Designing a minibinder for Sporomusa methionine synthase

The starting design is a 63-residue minibinder with three helices, which rests mainly its second and third against the target, methionine synthase from Sporomusa. All structures and binding outcomes here come from a model; none was measured.

Target sequence: MEKLLEQIRSAIWEHDAKKVKALTEQAVAEKIEVTTIVNHGLVEGMNQIGEKFKSGNVFIPEVLISARAMMAGMAVVKPLLLEAGVKEKGLLVIGAVKEDLHDIGKNIVTIMFEGAGYKVVDLGLDVSTEKYISAIDEHKPDFVGLAALLTTTMPHMRDTTKAIKEKYPHIKVIVGGAPITQAFANEIGADIYAGDAAMAVERANVVFEN

Starting binder: NEDEEILKTLIKEMKSSPFKNFAELVIFLMIILEQIEKSGVNSEEFTKLALEAFQTSFEKMSQ

Backbone model:
Amino acid sequence: MEKLLEQIRSAIWEHDAKKVKALTEQAVAEKIEVTTIVNHGLVEGMNQIGEKFKSGNVFIPEVLISARAMMAGMAVVKPLLLEAGVKEKGLLVIGAVKEDLHDIGKNIVTIMFEGAGYKVVDLGLDVSTEKYISAIDEHKPDFVGLAALLTTTMPHMRDTTKAIKEKYPHIKVIVGGAPITQAFANEIGADIYAGDAAMAVERANVVFEN
Amino acid sequence: NEDEEILKTLIKEMKSSPFKNFAELVIFLMIILEQIEKSGVNSEEFTKLALEAFQTSFEKMSQ
């Protein structure tokens, strides 16, 4: 186990995306826990690149190549989480609100929730209140995530949050995005505010366990 | 333009957000760089801003 994790970290240092992919596949086949592969192999390999970057021993082009190698390993883990039927945490329905066409933060959140053991249904961009309600009726999620990256789409977040909480008072609404604050989340009746993807997962875990 | 507003917001987010580890910071940078390539913005200007913000955020992590 530790030898294979070390090989993954070394392959990241060597900028070898194919080797990272193959070693990650081998780690999964050997039944190494996915969170261990991610945290102690993939993420740790990049952290070690960060130390070299700090000391001036690697530069940004090398950092980016190693990051692409790490992402090749992340891509292996993602479908195996879905296939494993990980029912351990819950189901998240997420989207960017109406007239918001920004998916970058949403995609980070999706990856982090899947890595933490949640099933994620991604509604995409420009998601109307009616689309959220239809998805809730179909999937019966534990959490609904709303993302807004523009101040001009914050009213859509407010409207959709209120509609969801009125119809499904037990569903927990998570809100986030650059213009979103804890104060705004409280004002619109959202259950969870998250300033970043890691905070979203941490706060969802606390609520889900209670 | 909308693409420029998005990129400015993301660059500010990278500078101001706490990142738990280097991998998270680099993933965020990669997403910004990819967005710059997909958009019709001034790639050279926004790449420079993104890399400056990345360096600032990395130095904050290291303190």

On the binder's second helix, Phe22 nestles among target Met46, Ile49, Gly50, Phe53 and Val63, with binder Ala23, Val26, Ile27 and Met30 extending this largely hydrophobic face. From its third helix, Phe54 and Phe58 both meet target Phe53. Each variant alters the parent sequence, meaning the best binder so far.

Q: Binder Leu51, on the third helix, lies against target Ile60. What does Leu51Glu do?

A: Predicted affinity rises, and the swap is kept. The glutamate still touches Ile60, perhaps using its methylene groups while its charge faces water. Binder Leu10 and Val26 also pick up target Ile104 and Ala67, respectively.

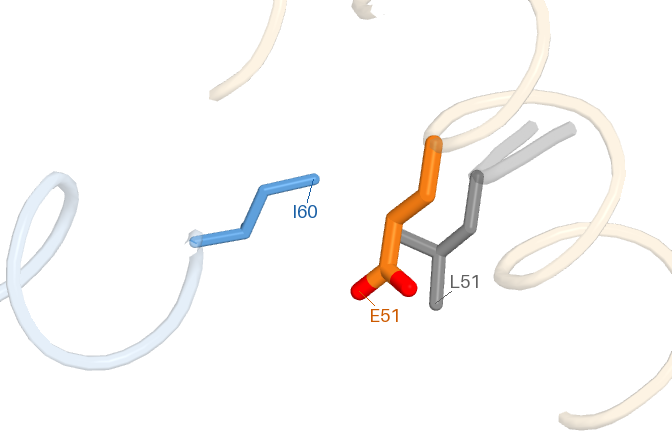
Leu51Glu beside target Ile60, with the old side chain gray, the new one orange and the target residue blue. The close-ups each come from a single predicted structure, whose polar contacts are dashed; the text goes by what most predictions agree on, which may be fewer bonds.

Q: Binder Ile6, on the first helix, touches target His102, while binder Ile32, on the second, has no lasting partner. How does Ile6Glu/Ile32Val fare?

A: It brings a predicted gain and becomes the parent sequence. Neither new side chain holds the target, but the binder repositions, and its Glu13 now meets target Leu150 and hydrogen-bonds to target Thr151. The benefit may be indirect, and cannot be assigned to either swap alone.

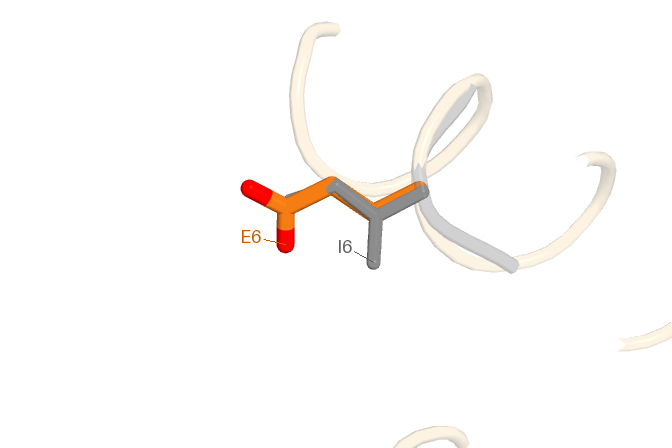
Ile6Glu, with the old binder overlaid on the new pose and no target residue near enough to draw.

Q: On the second helix, binder Met30 covers target Ala67 and Met71, and binder Glu34 grazes target Ile104. What follows from Met30Asp/Glu34Thr?

A: This variant is less likely to bind, by the model. In a shifted pose, Asp30 touches target Leu64 and forms a salt bridge with target Arg68, while Thr34 has no stable contact. The charge pair may not repay the loss of methionine's hydrophobic packing.

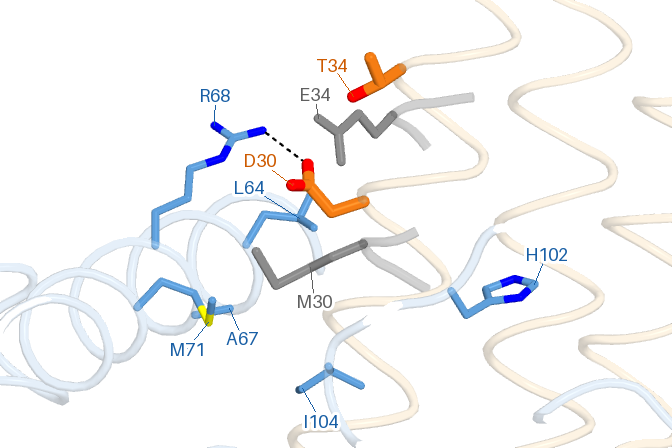
Met30Asp/Glu34Thr among target Leu64, Ala67, Arg68, Met71, His102 and Ile104.

Q: Binder Glu13 bonds to target Thr151, and binder Lys20, in the loop after the first helix, leans on target Tyr193 and Gly195. What about Glu13Ala/Lys20Glu?

A: Predicted affinity falls. Both positions let go, and binder Asn21 loses its hydrogen bond to target Asp196. Alanine cannot replace glutamate's hydrogen bonds, and a negative charge near Asp196 may be unwelcome.

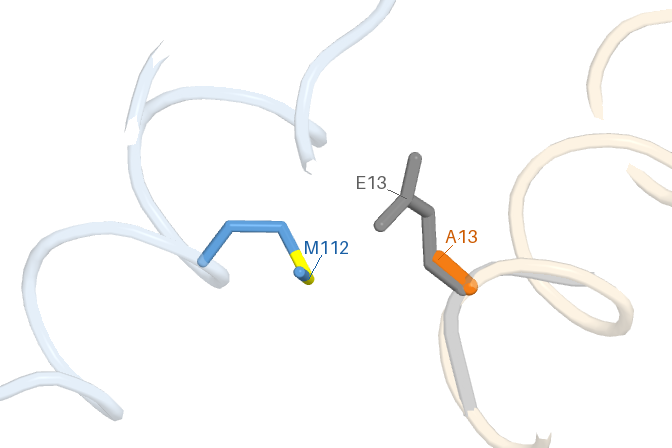
Glu13Ala near target Met112, with the old binder overlaid on the new pose.

Q: Binder Ala23 touches target Met46 and makes a backbone hydrogen bond with target Asn47; further along the helix, binder Leu29 meets target Leu64. What does Ala23Gly/Leu29Glu bring?

A: A large predicted loss. The binder moves, and both new residues only brush those partners. Glycine probably loosens the helix, while glutamate is likely a poorer match for leucine.

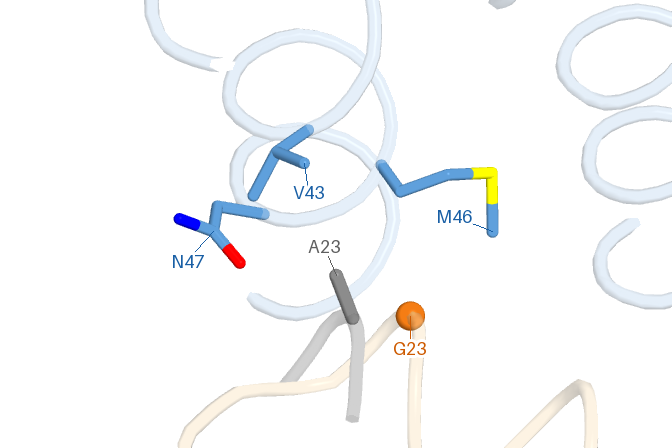
Ala23Gly with target Val43, Met46 and Asn47.

Q: Binder Lys20 rests on target Tyr193 and Gly195, whereas binder Gly40, in the next loop, has no regular contact. How does Lys20Pro/Gly40Asp compare?

A: It is more likely to bind, by the model, and both swaps carry forward. Pro20 keeps the Gly195 contact, Asp40 stays free, and binder Ile31 gains target Leu149. Proline may stiffen the loop in a useful shape, though its effect is not isolated.

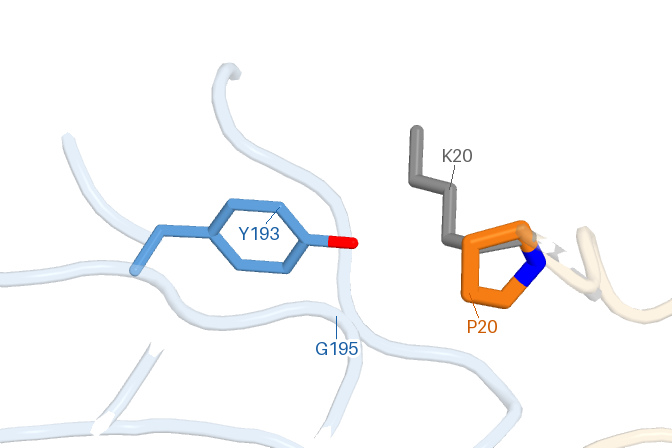
Lys20Pro with target Tyr193 and Gly195.

Q: The binder's loop residue Asn21 touches target Asn47 and bonds to target Asp196, while binder Glu51 sits on target Ile60. What happens with Asn21Glu/Glu51Lys?

A: Predicted affinity falls sharply. Lys51 still reaches Ile60, but Glu21 bonds to Asn47 instead of Asp196, and the shifted binder loses its hydrogen bonds to target Thr151. Repulsion between Glu21 and Asp196 plausibly contributes.

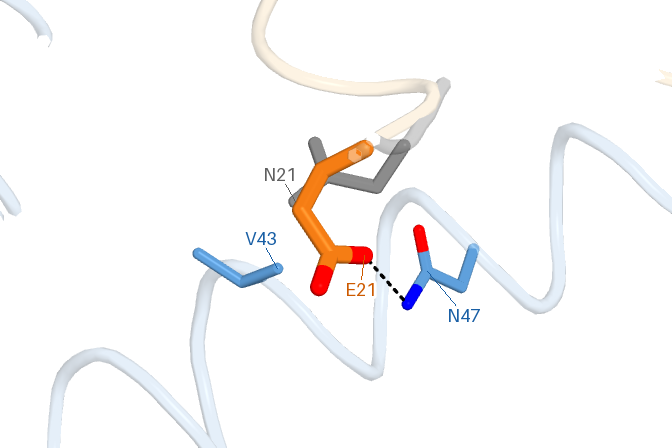
Asn21Glu with target Val43 and Asn47, the old binder overlaid on the new pose.

Q: Binder Glu13 engages target Leu150 and Thr151, and binder Phe58 lies against target Phe53 and Lys54. Where does Glu13Tyr/Phe58Arg lead?

A: To a large predicted loss. The pose changes and Tyr13 finds no lasting partner. Arg58 retains both neighbors, adding a hydrogen bond to target Gly50 and a salt bridge to the target's own Glu51. These apparently cannot offset losing the Thr151 bonds and several loop contacts.

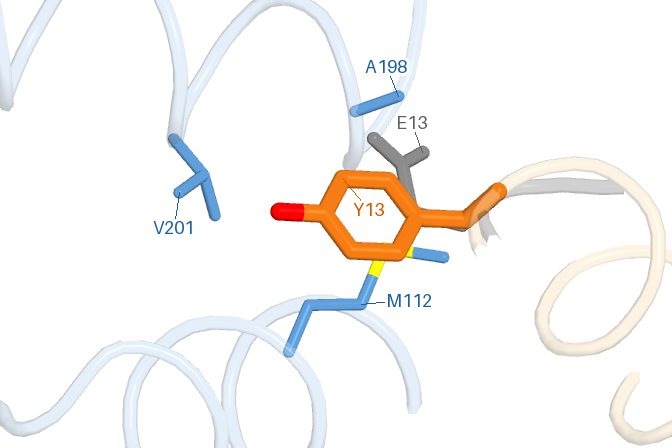
Glu13Tyr with target Met112, Ala198 and Val201, the old binder overlaid on the new pose.

Q: Binder Glu24, early in the second helix, sits against target Asp196, another acid. What does Glu24His do?

A: Predicted affinity falls. His24 lies on target Ile111 and Gly115 in a new pose, and binder Glu13 leaves target Thr151 and ends up near Asp196. Removing one pairing of like charges seems to create another, at the cost of hydrogen bonds.

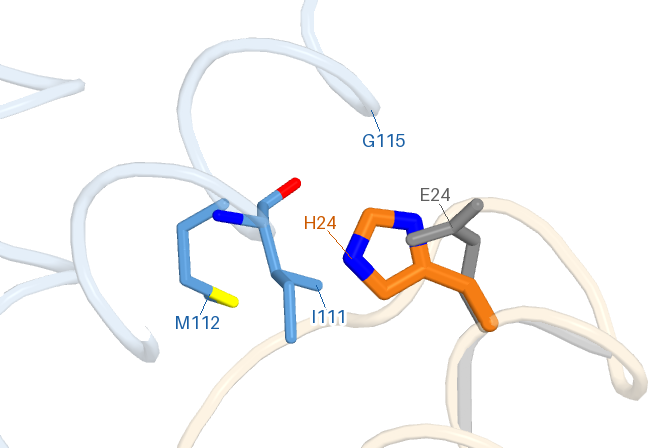
Glu24His with target Ile111, Met112 and Gly115, the old binder overlaid on the new pose.

Q: Binder Asn21 bonds to target Asp196, and binder Ser62, late in the third helix, skims target Lys54. How does Asn21Glu/Ser62Gln fare?

A: By the model, it is less likely to bind. Gln62 hydrogen-bonds to Lys54, but Glu21 gives up Asp196 and only grazes target Val43 and Asn47. Unlike asparagine, charged glutamate cannot donate a hydrogen bond to an acid, which may explain the result.

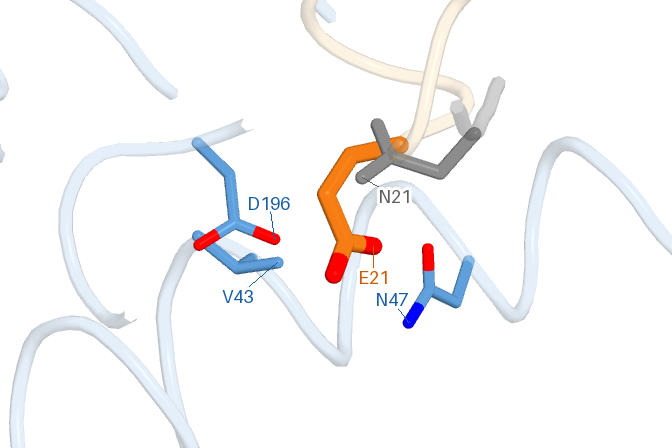
Asn21Glu with target Val43, Asn47 and Asp196.

Q: Binder Glu13 holds target Thr151, and the binder's loop residue Pro18 meets target Pro179. What comes of Glu13Ala/Pro18Glu?

A: A predicted loss. Neither replacement keeps a stable contact, and binder Pro20 and Asn21 lose partners too. Missing hydrogen bonds and a more flexible loop could both matter.

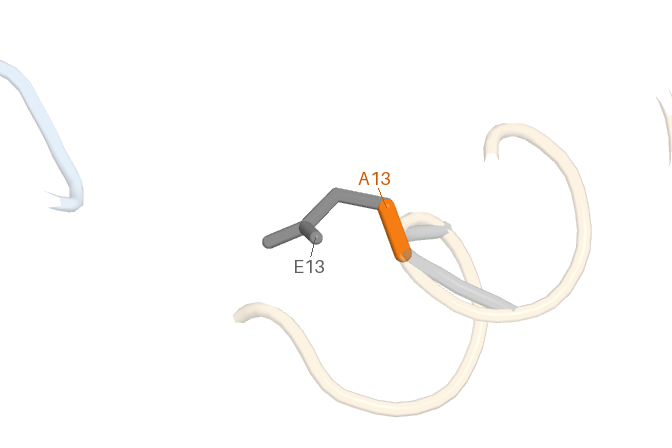
Glu13Ala, with the old binder overlaid on the new pose and no target residue near enough to draw.

Q: With binder Pro18 on target Pro179 and binder Glu34 just reaching target Ile104, what does Pro18Ser/Glu34Tyr do?

A: The variant is far less likely to bind, by the model. Ser18 merely brushes target Asp196 and Ala198, Tyr34 has no steady partner, and binder Glu13 loses its bonds as the pose changes. Proline's rigidity may help align this region, though the second swap could share responsibility.

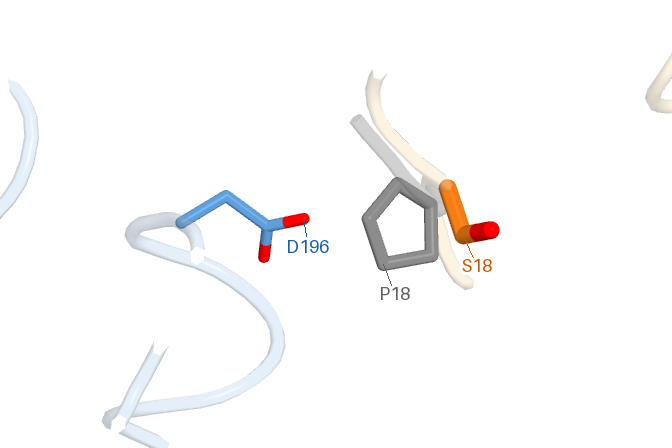
Pro18Ser near target Asp196, with the old binder overlaid on the new pose.

Q: Binder Asn21 bonds to target Asp196, and binder Ile31, on the second helix, fits among target His102, Ile104 and Leu149. What about Asn21Leu/Ile31Thr?

A: Predicted affinity falls. Leu21 touches target Val43 but offers no side-chain hydrogen bond, and Thr31 scarcely reaches Ile104. Each site probably receives unsuitable chemistry: one loses a polar group, the other hydrophobic bulk.

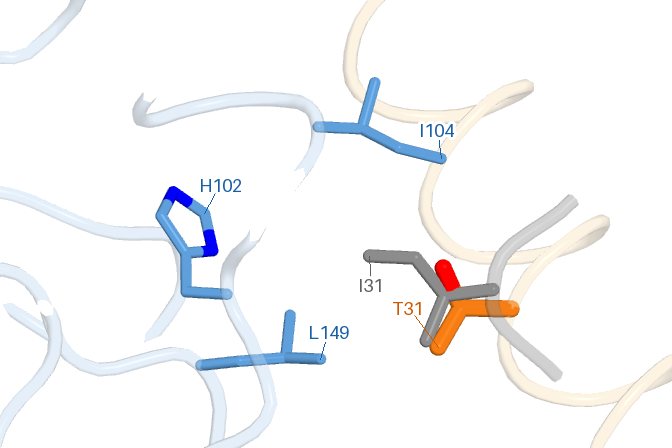
Ile31Thr with target His102, Ile104 and Leu149.

Q: Binder Ser62 lightly touches target Lys54. What is the effect of Ser62Asn?

A: Predicted affinity is about unchanged, and the parent sequence stays. Asn62 rests more fully on Lys54, but this peripheral contact seems to add little.

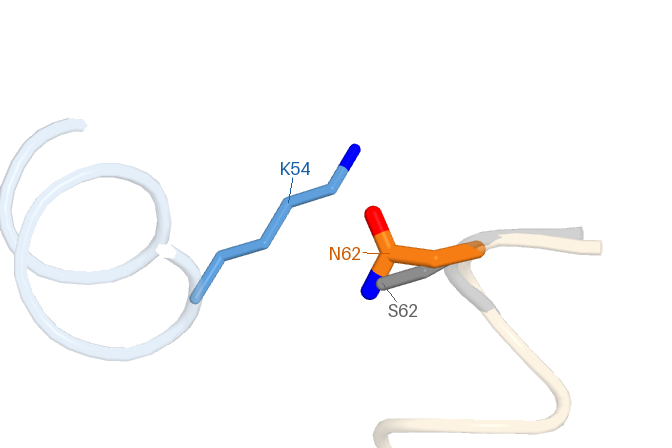
Ser62Asn beside target Lys54.

Q: The binder's loop residue Ser17 hydrogen-bonds to the backbone of target Ala178. How does Ser17Met compare?

A: It gives a predicted loss. Met17 touches Ala178 without that bond, and binder Glu13 and Pro18 lose contacts as well. A small hydroxyl-bearing side chain likely fits here better than a long hydrophobic one.

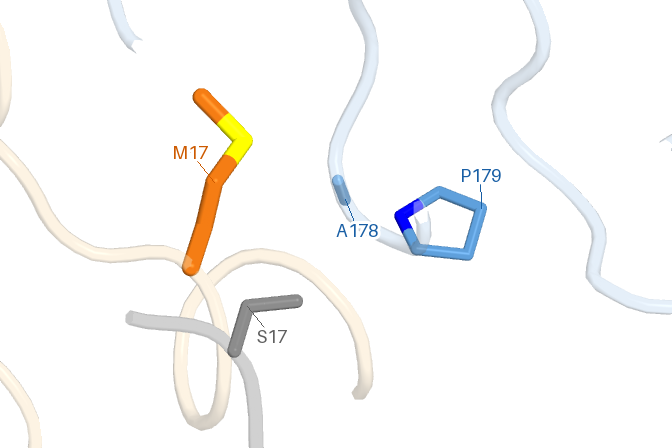
Ser17Met with target Ala178 and Pro179.

Q: Binder Ala23 meets target Met46 and Asn47, and binder Ile27 lies among target Met70, Ile104 and Ile108. What follows from Ala23Asn/Ile27Phe?

A: Binding is less likely, by the model. The binder shifts, Asn23 keeps Met46 but loses the backbone bond to Asn47, and Phe27 only skims target Met71. The larger side chains may crowd a closely fitted surface.

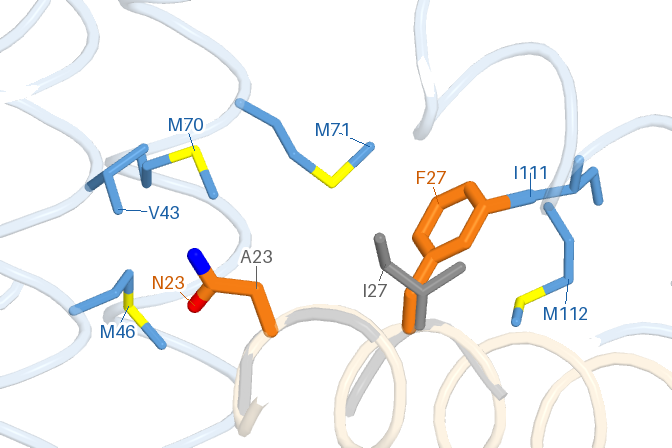
Ala23Asn/Ile27Phe with target Val43, Met46, Met70, Met71, Ile111 and Met112, the old binder overlaid on the new pose.

The best design overall carries Ile6Glu/Lys20Pro/Ile32Val/Gly40Asp/Leu51Glu, a large predicted gain over the start, and its interface is modelled with confidence.

Final binder: NEDEEELKTLIKEMKSSPFPNFAELVIFLMIVLEQIEKSDVNSEEFTKLAEEAFQTSFEKMSQ

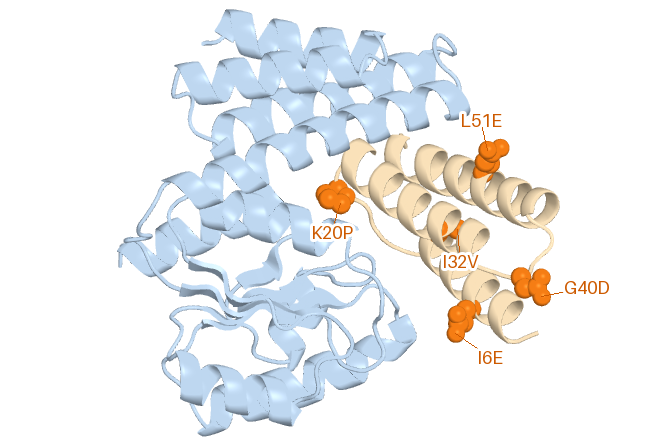
The final complex, with the target pale blue, the binder pale orange and side chains that differ from the start as orange spheres.

The predictions favor a hydrophobic second helix on the binder: small Ala23, aliphatic Ile27, Leu29 and Ile31, and flexible Met30. Binder Phe22, Val26, Leu33 and Phe54 also carry the interface, though none is varied here, and aromatic Phe58 joins them against target Phe53. At binder position 51, glutamate is preferred to leucine.

Beside that face, the predictions favor precise hydrogen bonds from binder Glu13, Ser17 and Asn21 to target Thr151, Ala178 and Asp196, respectively, with prolines at binder positions 18 and 20 and glutamate at 24. Although much of the evidence comes from paired swaps, it argues against bulk at binder positions 17, 23 and 27, glycine at 23, an acid or leucine at 21, and trading hydrophobic side chains at 29, 30, 31 or 58 for polar ones, even when a new salt bridge forms.